User: The target is urease accessory protein UreD from Actinomycetes: MELRDAYPMGAGIRSWRRTLRLDRGDPAAVVVTDAWELADPGRVDLRLLAAAPVEVVAPGLLHAGGLAIRYDPALLTPAVEAVPLDDDELARVWGPALYRVTLSGQALVASHTLTAGRLLSR

The starting binder is a nanobody: QVQLQESGGGLVQAGGSLRLSCAASGTIFSNNANGWYRQAPGKEREFVAAITRRGELLYADSVKGRFTISRDNAKNTVYLQMNSLKPEDTAVYYCAVAIKRRGSNTYKNYWGQGTQVTVSS

Predicted structure:
């Protein structure tokens, strides 16, 4: 899948491909691969929404409730913010807030893999 | 100014041991998320081990039972004890810390220069 027009951040995007894969191992993991090429130098943001508070536990590793999220810390840096939910129906399902993770970088051409899986015994 | 300096790398035969050290200035390891990464030629940098602010120890599956991360808060130093080394452990090992910017929800990663570990068969 190519997402060229789904990410207009002022810099030209020549191509953007996102692949999602469910790895059915133990533990199961969701694997998201993004491959992009920018026409000009600029900022790339990969965004996630989590239903639980997010902690940066190490460079390249986030915990969100019972999930471990891994990303390439040499390529991307995180920002975490709470997003209040003001819709009563959404708050009933998701709680009073969602938590947005923005992973930002500046590489003109890159391929990045993010994995999310259930926390298991260390 | 945050600076990280790794030491302890070198050449070792398979089955051997090395202890890596990372000394920090301009930050305090116990206040921040920190850990070890490695990068072999032609491969992406990969997670090895981390110690959280709360003292929780995290390891990549490929090193569990062989590597031990620790922190000496008095010396502001993080260590990686590497035992039962294999040729596939050959890489440049990097120390890293993620520091939350003041007044912001953003983090910045700081990296050491790396120390070479070479494991001969």
């Amino acid at each position: 899948m190519e997402l060229r027009d789904a990410y207009p951040m002022g810099a030209g995007i020549r191509s953007w491909r996102r692949t999602l894969r469910l790895d059915r191992g133990d533990p199961a993991a969701v694997v998201v691969t993004d491959a992009w090429e920018l026409a000009d130098p600029g900022r790339v943001d990969l965004r996630l929404l989590a239903a639980a508070p997010v902690e940066v536990v190490a460079p390249g590793l986030l915990h969100a409730g019972g999930l471990a999220i891994r990303y390439d810390p040499a390529l991307l840096t995180p920002a975490v913010e709470a997003v209040p939910l003001d819709d009563d129906e959404l708050a009933r399902v998701w709680g009073p807030a969602l938590y947005r993770v923005t992973l930002s970088g500046q590489a003109l051409v890159a391929s990045h893999t993010l994995t999310a899986g259930r926390l298991l015994s260390r | 100014q945050v600076q990280l300096q790794e030491s302890g790398g070198g050449l070792v035969q398979a089955g051997g041991s090395l202890r890596l050290s990372c000394a920090a200035s301009g930050t305090i390891f116990s206040n921040n998320a920190n850990g070890w990464y490695r990068q072999a030629p032609g491969k992406e940098r990969e997670f090895v081990a981390a110690i959280t602010r709360r003292g929780e120890l995290l390891y990549a599956d490929s090193v569990k039972g062989r590597f031990t991360i620790s922190r000496d808060n008095a010396k502001n130093t993080v260590y990686l004890q590497m035992n039962s080394l294999k040729p596939e452990d050959t890489a440049v090992y990097y120390c890293a810390v993620a520091i939350k910017r003041r007044g912001s929800n953003t983090y910045k990663n700081y990296w050491g220069q790396g120390t070479q570990v070479t494991v001969s068969s």

Where do they meet?

Model: On a patch of target strands and loops. Binder CDR1 and CDR2 face target E55, V57 and A58, framework Y37 meets target P59, and CDR3 pairs with the backbone of target P78 and V80. Numbering is sequential along each chain, not an antibody scheme. All structures and binding changes here are a computational model's predictions, not observations.

User: What does T106R do in the first trial?

Model: Binder T106, in CDR3, rests against target A79. The swap is predicted to improve binding and is kept. Arginine retains that contact and hydrogen-bonds to target S104. Its reach may outweigh the cost of approaching the positive target R43 and a fading contact between binder L58 and target V57.

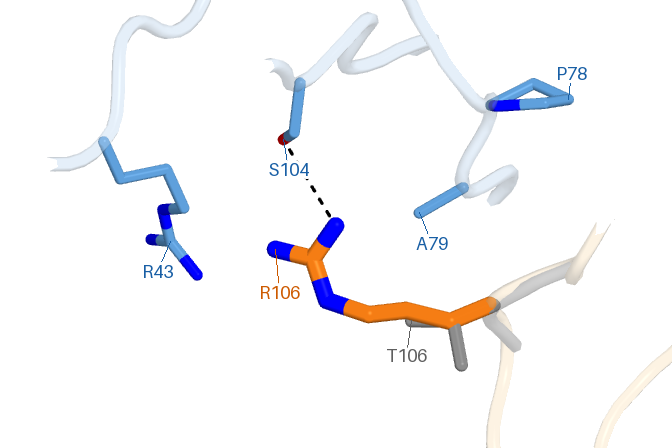
T106R near target R43, P78, A79 and S104, with the old side chain gray, the new one orange and target residues blue. The close-ups each come from a single predicted structure, whose polar contacts are dashed; some don't hold up in repeat predictions, and the text doesn't count them.

User: What about adding A33G?

Model: Binder A33, in CDR1, lies against target V57 and A58. Predicted affinity rises, making A33G/T106R the best design so far. Glycine only grazes target V57, A58 and P59, so added contact cannot explain the gain. Removing the methyl may let the backbone settle more comfortably.

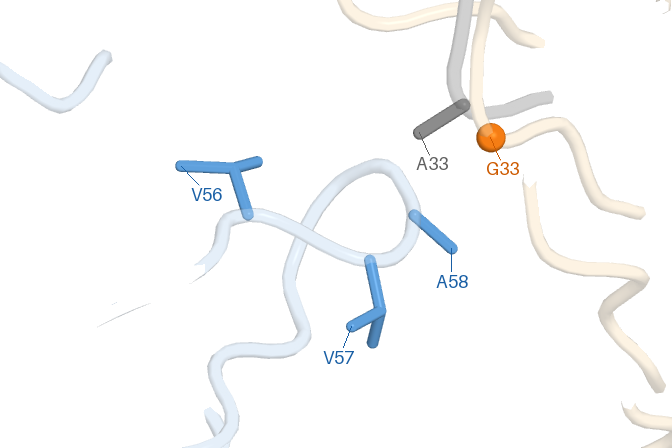
A33G beside target V56, V57 and A58.

User: And A50K/R106K?

Model: Binder A50, in CDR2, just brushes target A58, while binder R106 contacts target A79 and S104. The pair is strongly disfavored by the calculation and dropped. No reliable bound arrangement emerges. A long, charged lysine may fit poorly at position 50, but neither swap is tested alone.

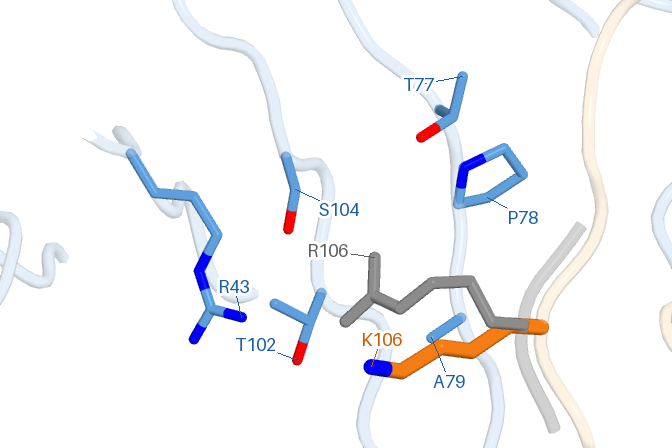
R106K laid onto the earlier design's pose, near target R43, A79 and S104.

User: How does A50Y/R106G compare?

Model: Again binder A50 starts near target A58, and binder R106 against target A79 and S104. Predicted binding is much weaker than for the best design so far. Tyrosine contacts target A58 and L61, and binder N105 gains a hydrogen bond to target E81, but glycine hardly reaches target P78 and A79. Losing the arginine, crowding position 50, or both could outweigh those gains.

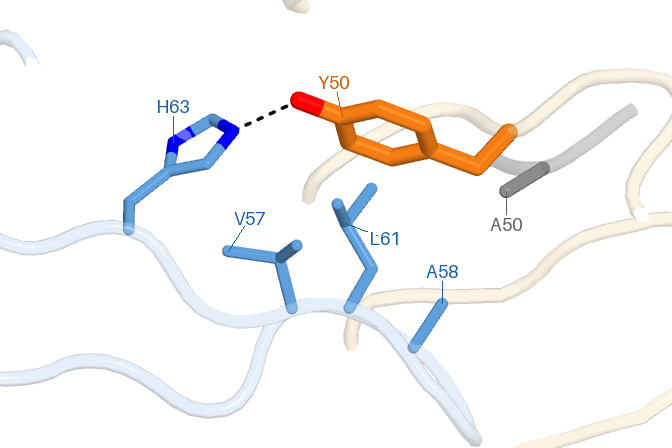
A50Y beside target V57, A58, L61 and H63.

User: What happens with Y107R/N109R?

Model: In CDR3, binder Y107 lies against target V56 and P78 and pairs with the latter's backbone, while binder N109 hydrogen-bonds to the backbone of target P73. Predicted affinity falls sharply, so neither swap stays. The binder cannot be placed confidently. Two added positive charges plausibly suit this largely nonpolar surface poorly.

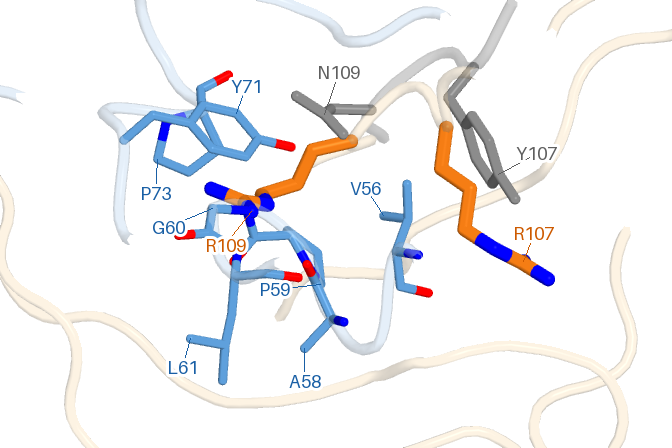
Y107R/N109R laid onto the earlier design's pose, near target V56, P59 and P73.

User: What about R53A?

Model: Binder R53, in CDR2, forms a salt bridge with target E55. Predicted binding is essentially unchanged, and arginine stays. Alanine makes no steady contact, and binder R106 loses its hydrogen bond to target S104. The bridge seems dispensable, perhaps because binder R54 also pairs with target E55.

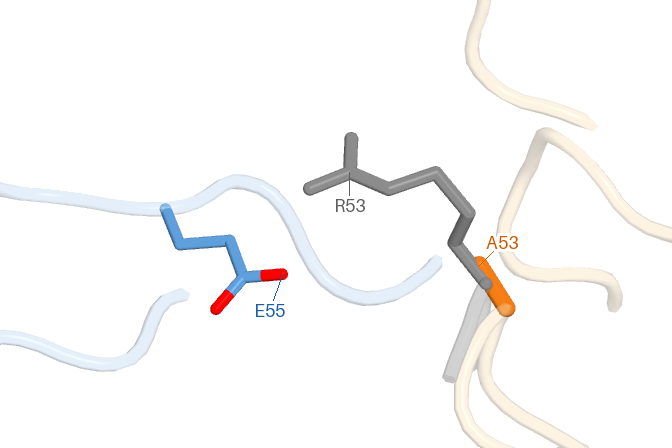
R53A beside target E55.

User: And Y107M?

Model: The ring of binder Y107 sits against target V56 and P78. This swap is predicted to impair binding and is discarded. Methionine keeps both partners and the backbone hydrogen bond, so the contacts alone give no explanation. A broad, rigid ring may cover this patch better than a flexible chain.

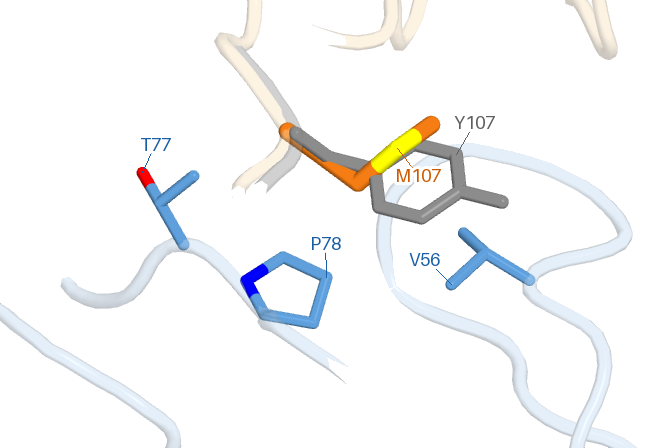
Y107M beside target V56, T77 and P78.

User: What does G33F/N34W do?

Model: Binder G33 and N34, in CDR1, both skim target V57, A58 and P59. The calculation strongly disfavors the pair, and it is set aside. There is no dependable pose to inspect, but two large rings may not fit here. Light contact need not mean spare room.

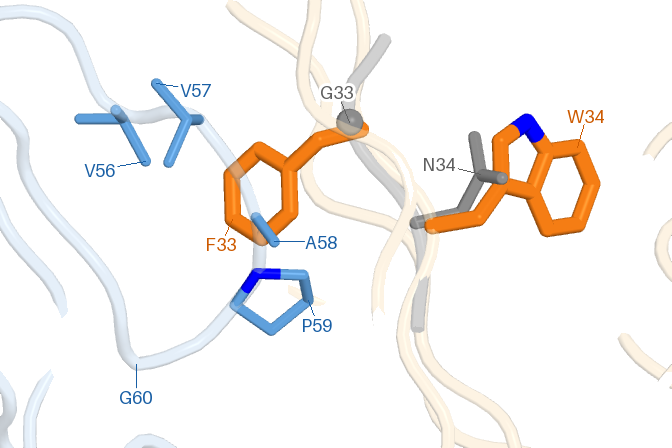
G33F/N34W laid onto the earlier design's pose, near target V57, A58 and P59.

User: How about V97E/N105Y?

Model: In CDR3, binder V97 grazes target P59, while binder N105 touches target V80 and pairs with its backbone. Predicted affinity holds about level, and neither is adopted. Glutamate remains marginal, while tyrosine keeps the pairing and adds contact with target E81. Binder N109 gains a hydrogen bond to target T77 as binder R106 loses its bond to target S104. Position 105 may be tolerant because its pairing uses backbone atoms.

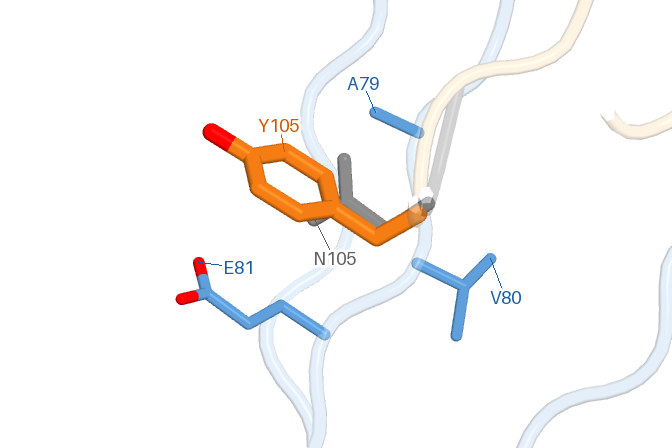
N105Y beside target A79, V80 and E81.

User: And L58F/N109M?

Model: Binder L58, in CDR2, only brushes target V57, L61 and H63, and binder N109 hydrogen-bonds to the backbone of target P73. Predicted binding is stronger, and both swaps join the best design so far. Phenylalanine settles against target L61, while methionine trades the hydrogen bond for contact with target P59 and P73. Better nonpolar packing is a likely reason, though each swap's share is unknown.

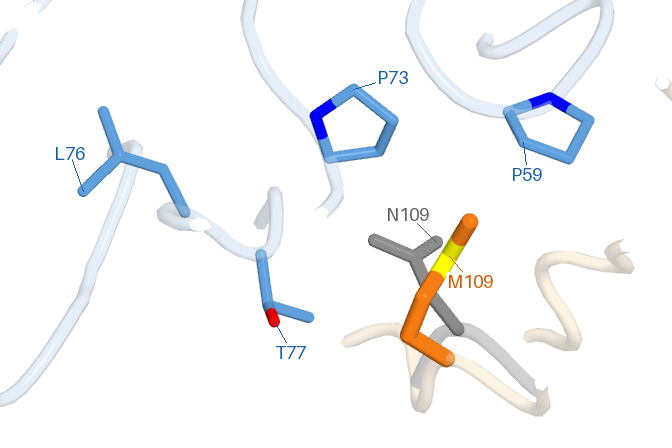
N109M beside target P59, P73, L76 and T77.

User: What happens with R53F/Y107F?

Model: Binder R53 bridges to target E55, and binder Y107 covers target V56 and P78. The calculation finds little difference, so neither is carried forward. Binder F53 replaces the bridge with packing and a backbone hydrogen bond to target V57, while binder F107 preserves the tyrosine's contacts. Binder R54 and N105 gain hydrogen bonds to target H63 and the target V80 backbone, respectively. The tyrosine hydroxyl appears unnecessary, although the swaps could offset each other.

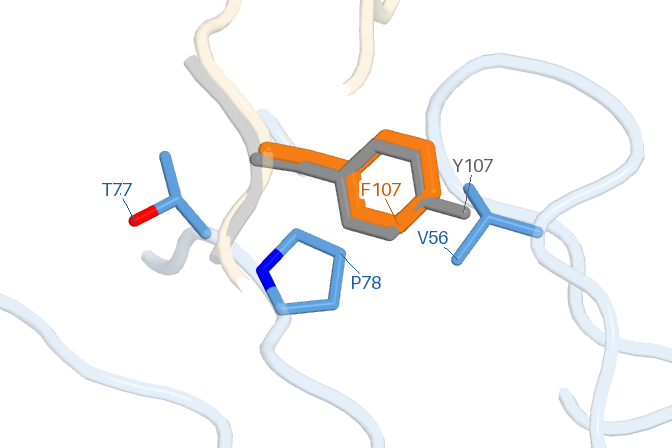
Y107F beside target V56, T77 and P78.

User: What about G33D/G35A?

Model: Both are CDR1 glycines, with binder G33 skimming target V57 through P59 and binder G35 just reaching target P59. Predicted affinity falls steeply, and the glycines stay. The model finds no convincing pose. Added side chains may crowd this close approach, and aspartate would bring a charge to nonpolar residues.

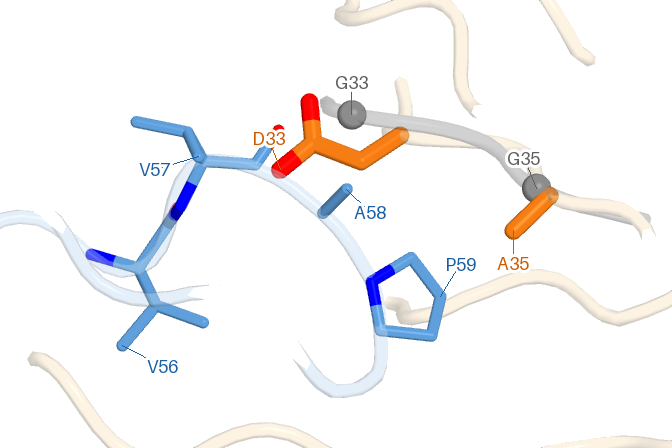
G33D/G35A beside target V56, V57, A58 and P59.

User: And G35N/F58Y?

Model: Binder G35 lightly touches target P59, and binder F58 rests on target L61. The pair is predicted to impair binding greatly and is dropped. Asparagine contacts target P59 and hydrogen-bonds to its backbone, while tyrosine keeps target L61 and bonds to target H63. However, binder Y37 loses its packing against target P59. Asparagine may disturb the fit around that proline, though the tyrosine swap could also contribute.

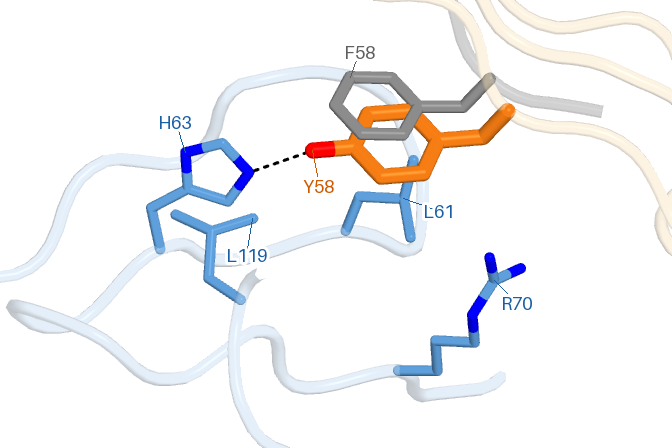
F58Y beside target L61, H63, R70 and L119.

User: What does T52L do?

Model: Binder T52, in CDR2, sits against target V57. Predicted binding is weaker, so leucine is not kept. It touches the same valine and gains no partner, suggesting that the extra bulk is awkward to accommodate.

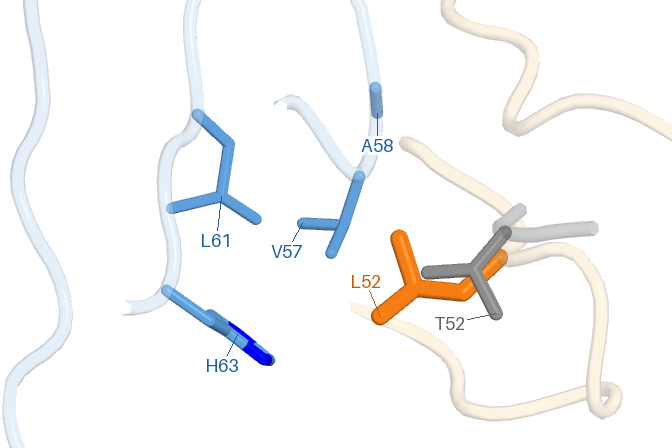
T52L beside target V57, A58, L61 and H63.

User: How about T52S/M109D?

Model: Binder T52 contacts target V57, and binder M109 contacts target P59 and P73. This pair is favored by the calculation and enters the best design so far. Serine keeps target V57, aspartate keeps only target P59, and the pose shifts. Binder N34 now pairs with the backbone of target V57, binder F47 reaches target L61, and the backbone of binder R53 bonds to target E55. Binder Y37 and W111 leave target P73, and binder R54 loses its salt bridge. The gain may come from this reseating, which cannot be assigned to either swap alone.

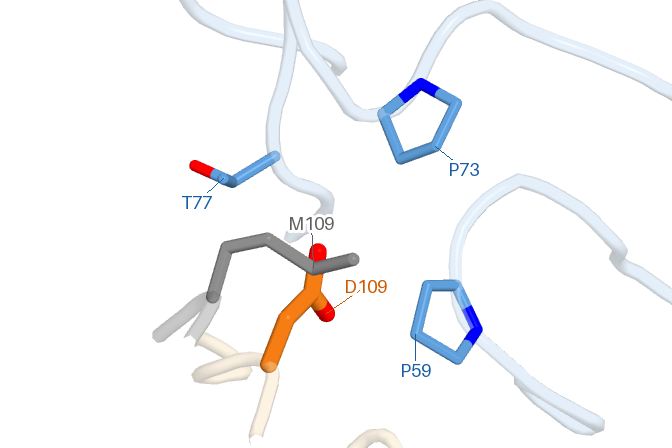
M109D beside target P59, P73 and T77.

User: And A98V?

Model: Binder A98, in CDR3, nestles against target A58 and P59. Predicted affinity falls, and alanine stays. Valine additionally reaches target V56, but binder E56 loses its packing against target H63. The branched side chain may nudge the interface out of place.

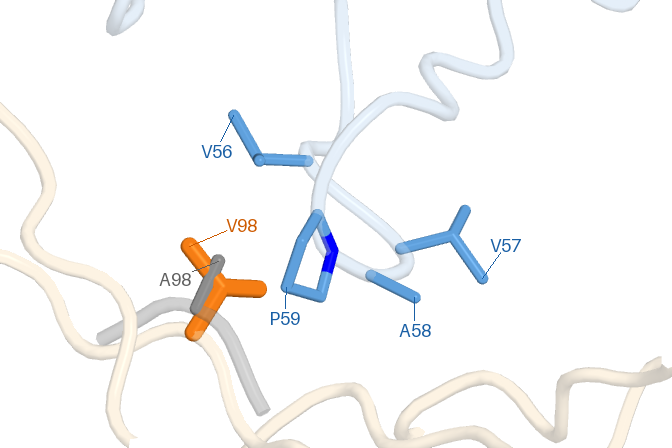
A98V beside target V56, V57, A58 and P59.

User: Which design comes out best overall?

Model: The one carrying A33G/T52S/L58F/T106R/N109D, with a confidently modelled interface and much stronger predicted binding than the start: QVQLQESGGGLVQAGGSLRLSCAASGTIFSNNGNGWYRQAPGKEREFVAAISRRGELFYADSVKGRFTISRDNAKNTVYLQMNSLKPEDTAVYYCAVAIKRRGSNRYKDYWGQGTQVTVSS

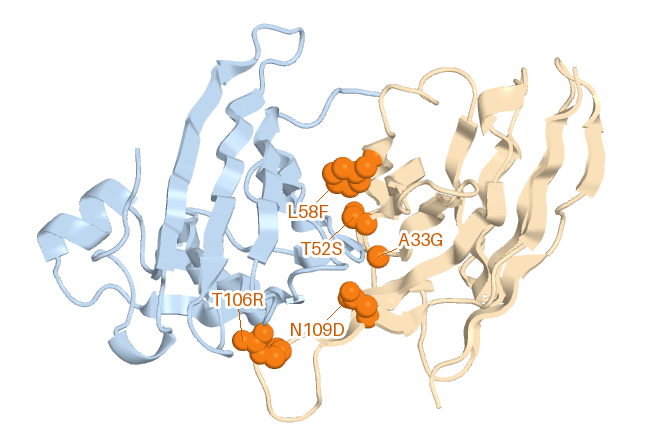
The whole final complex, with the target pale blue, the binder pale orange and side chains that differ from the start as orange spheres.

User: What does this target want from a binder?

Model: The predictions favor a close fit around target V57, A58 and P59. Binder Y37, A96, A98, D109 and W111 surround the proline, while small residues line the approach: glycine at binder 33 and 35, alanine at 50 and 98, and serine at 52. Backbone hydrogen bonds join binder N34, N105 and Y107 to target V57, V80 and P78, respectively.

They also favor aromatic rings on the flanks, with binder F58 against target V57, L61, H63, A68 and L119, and tyrosine or phenylalanine at binder 107 over target V56 and P78. Arginine suits binder 106, reaching across target A79 to S104, while binder 53 and 105 appear more tolerant.

They argue against enlarging the small positions, removing the ring at binder 107, or placing arginines at both 107 and 109, although much of this evidence comes from paired swaps. Extra contacts seem to help only when that close fit is preserved.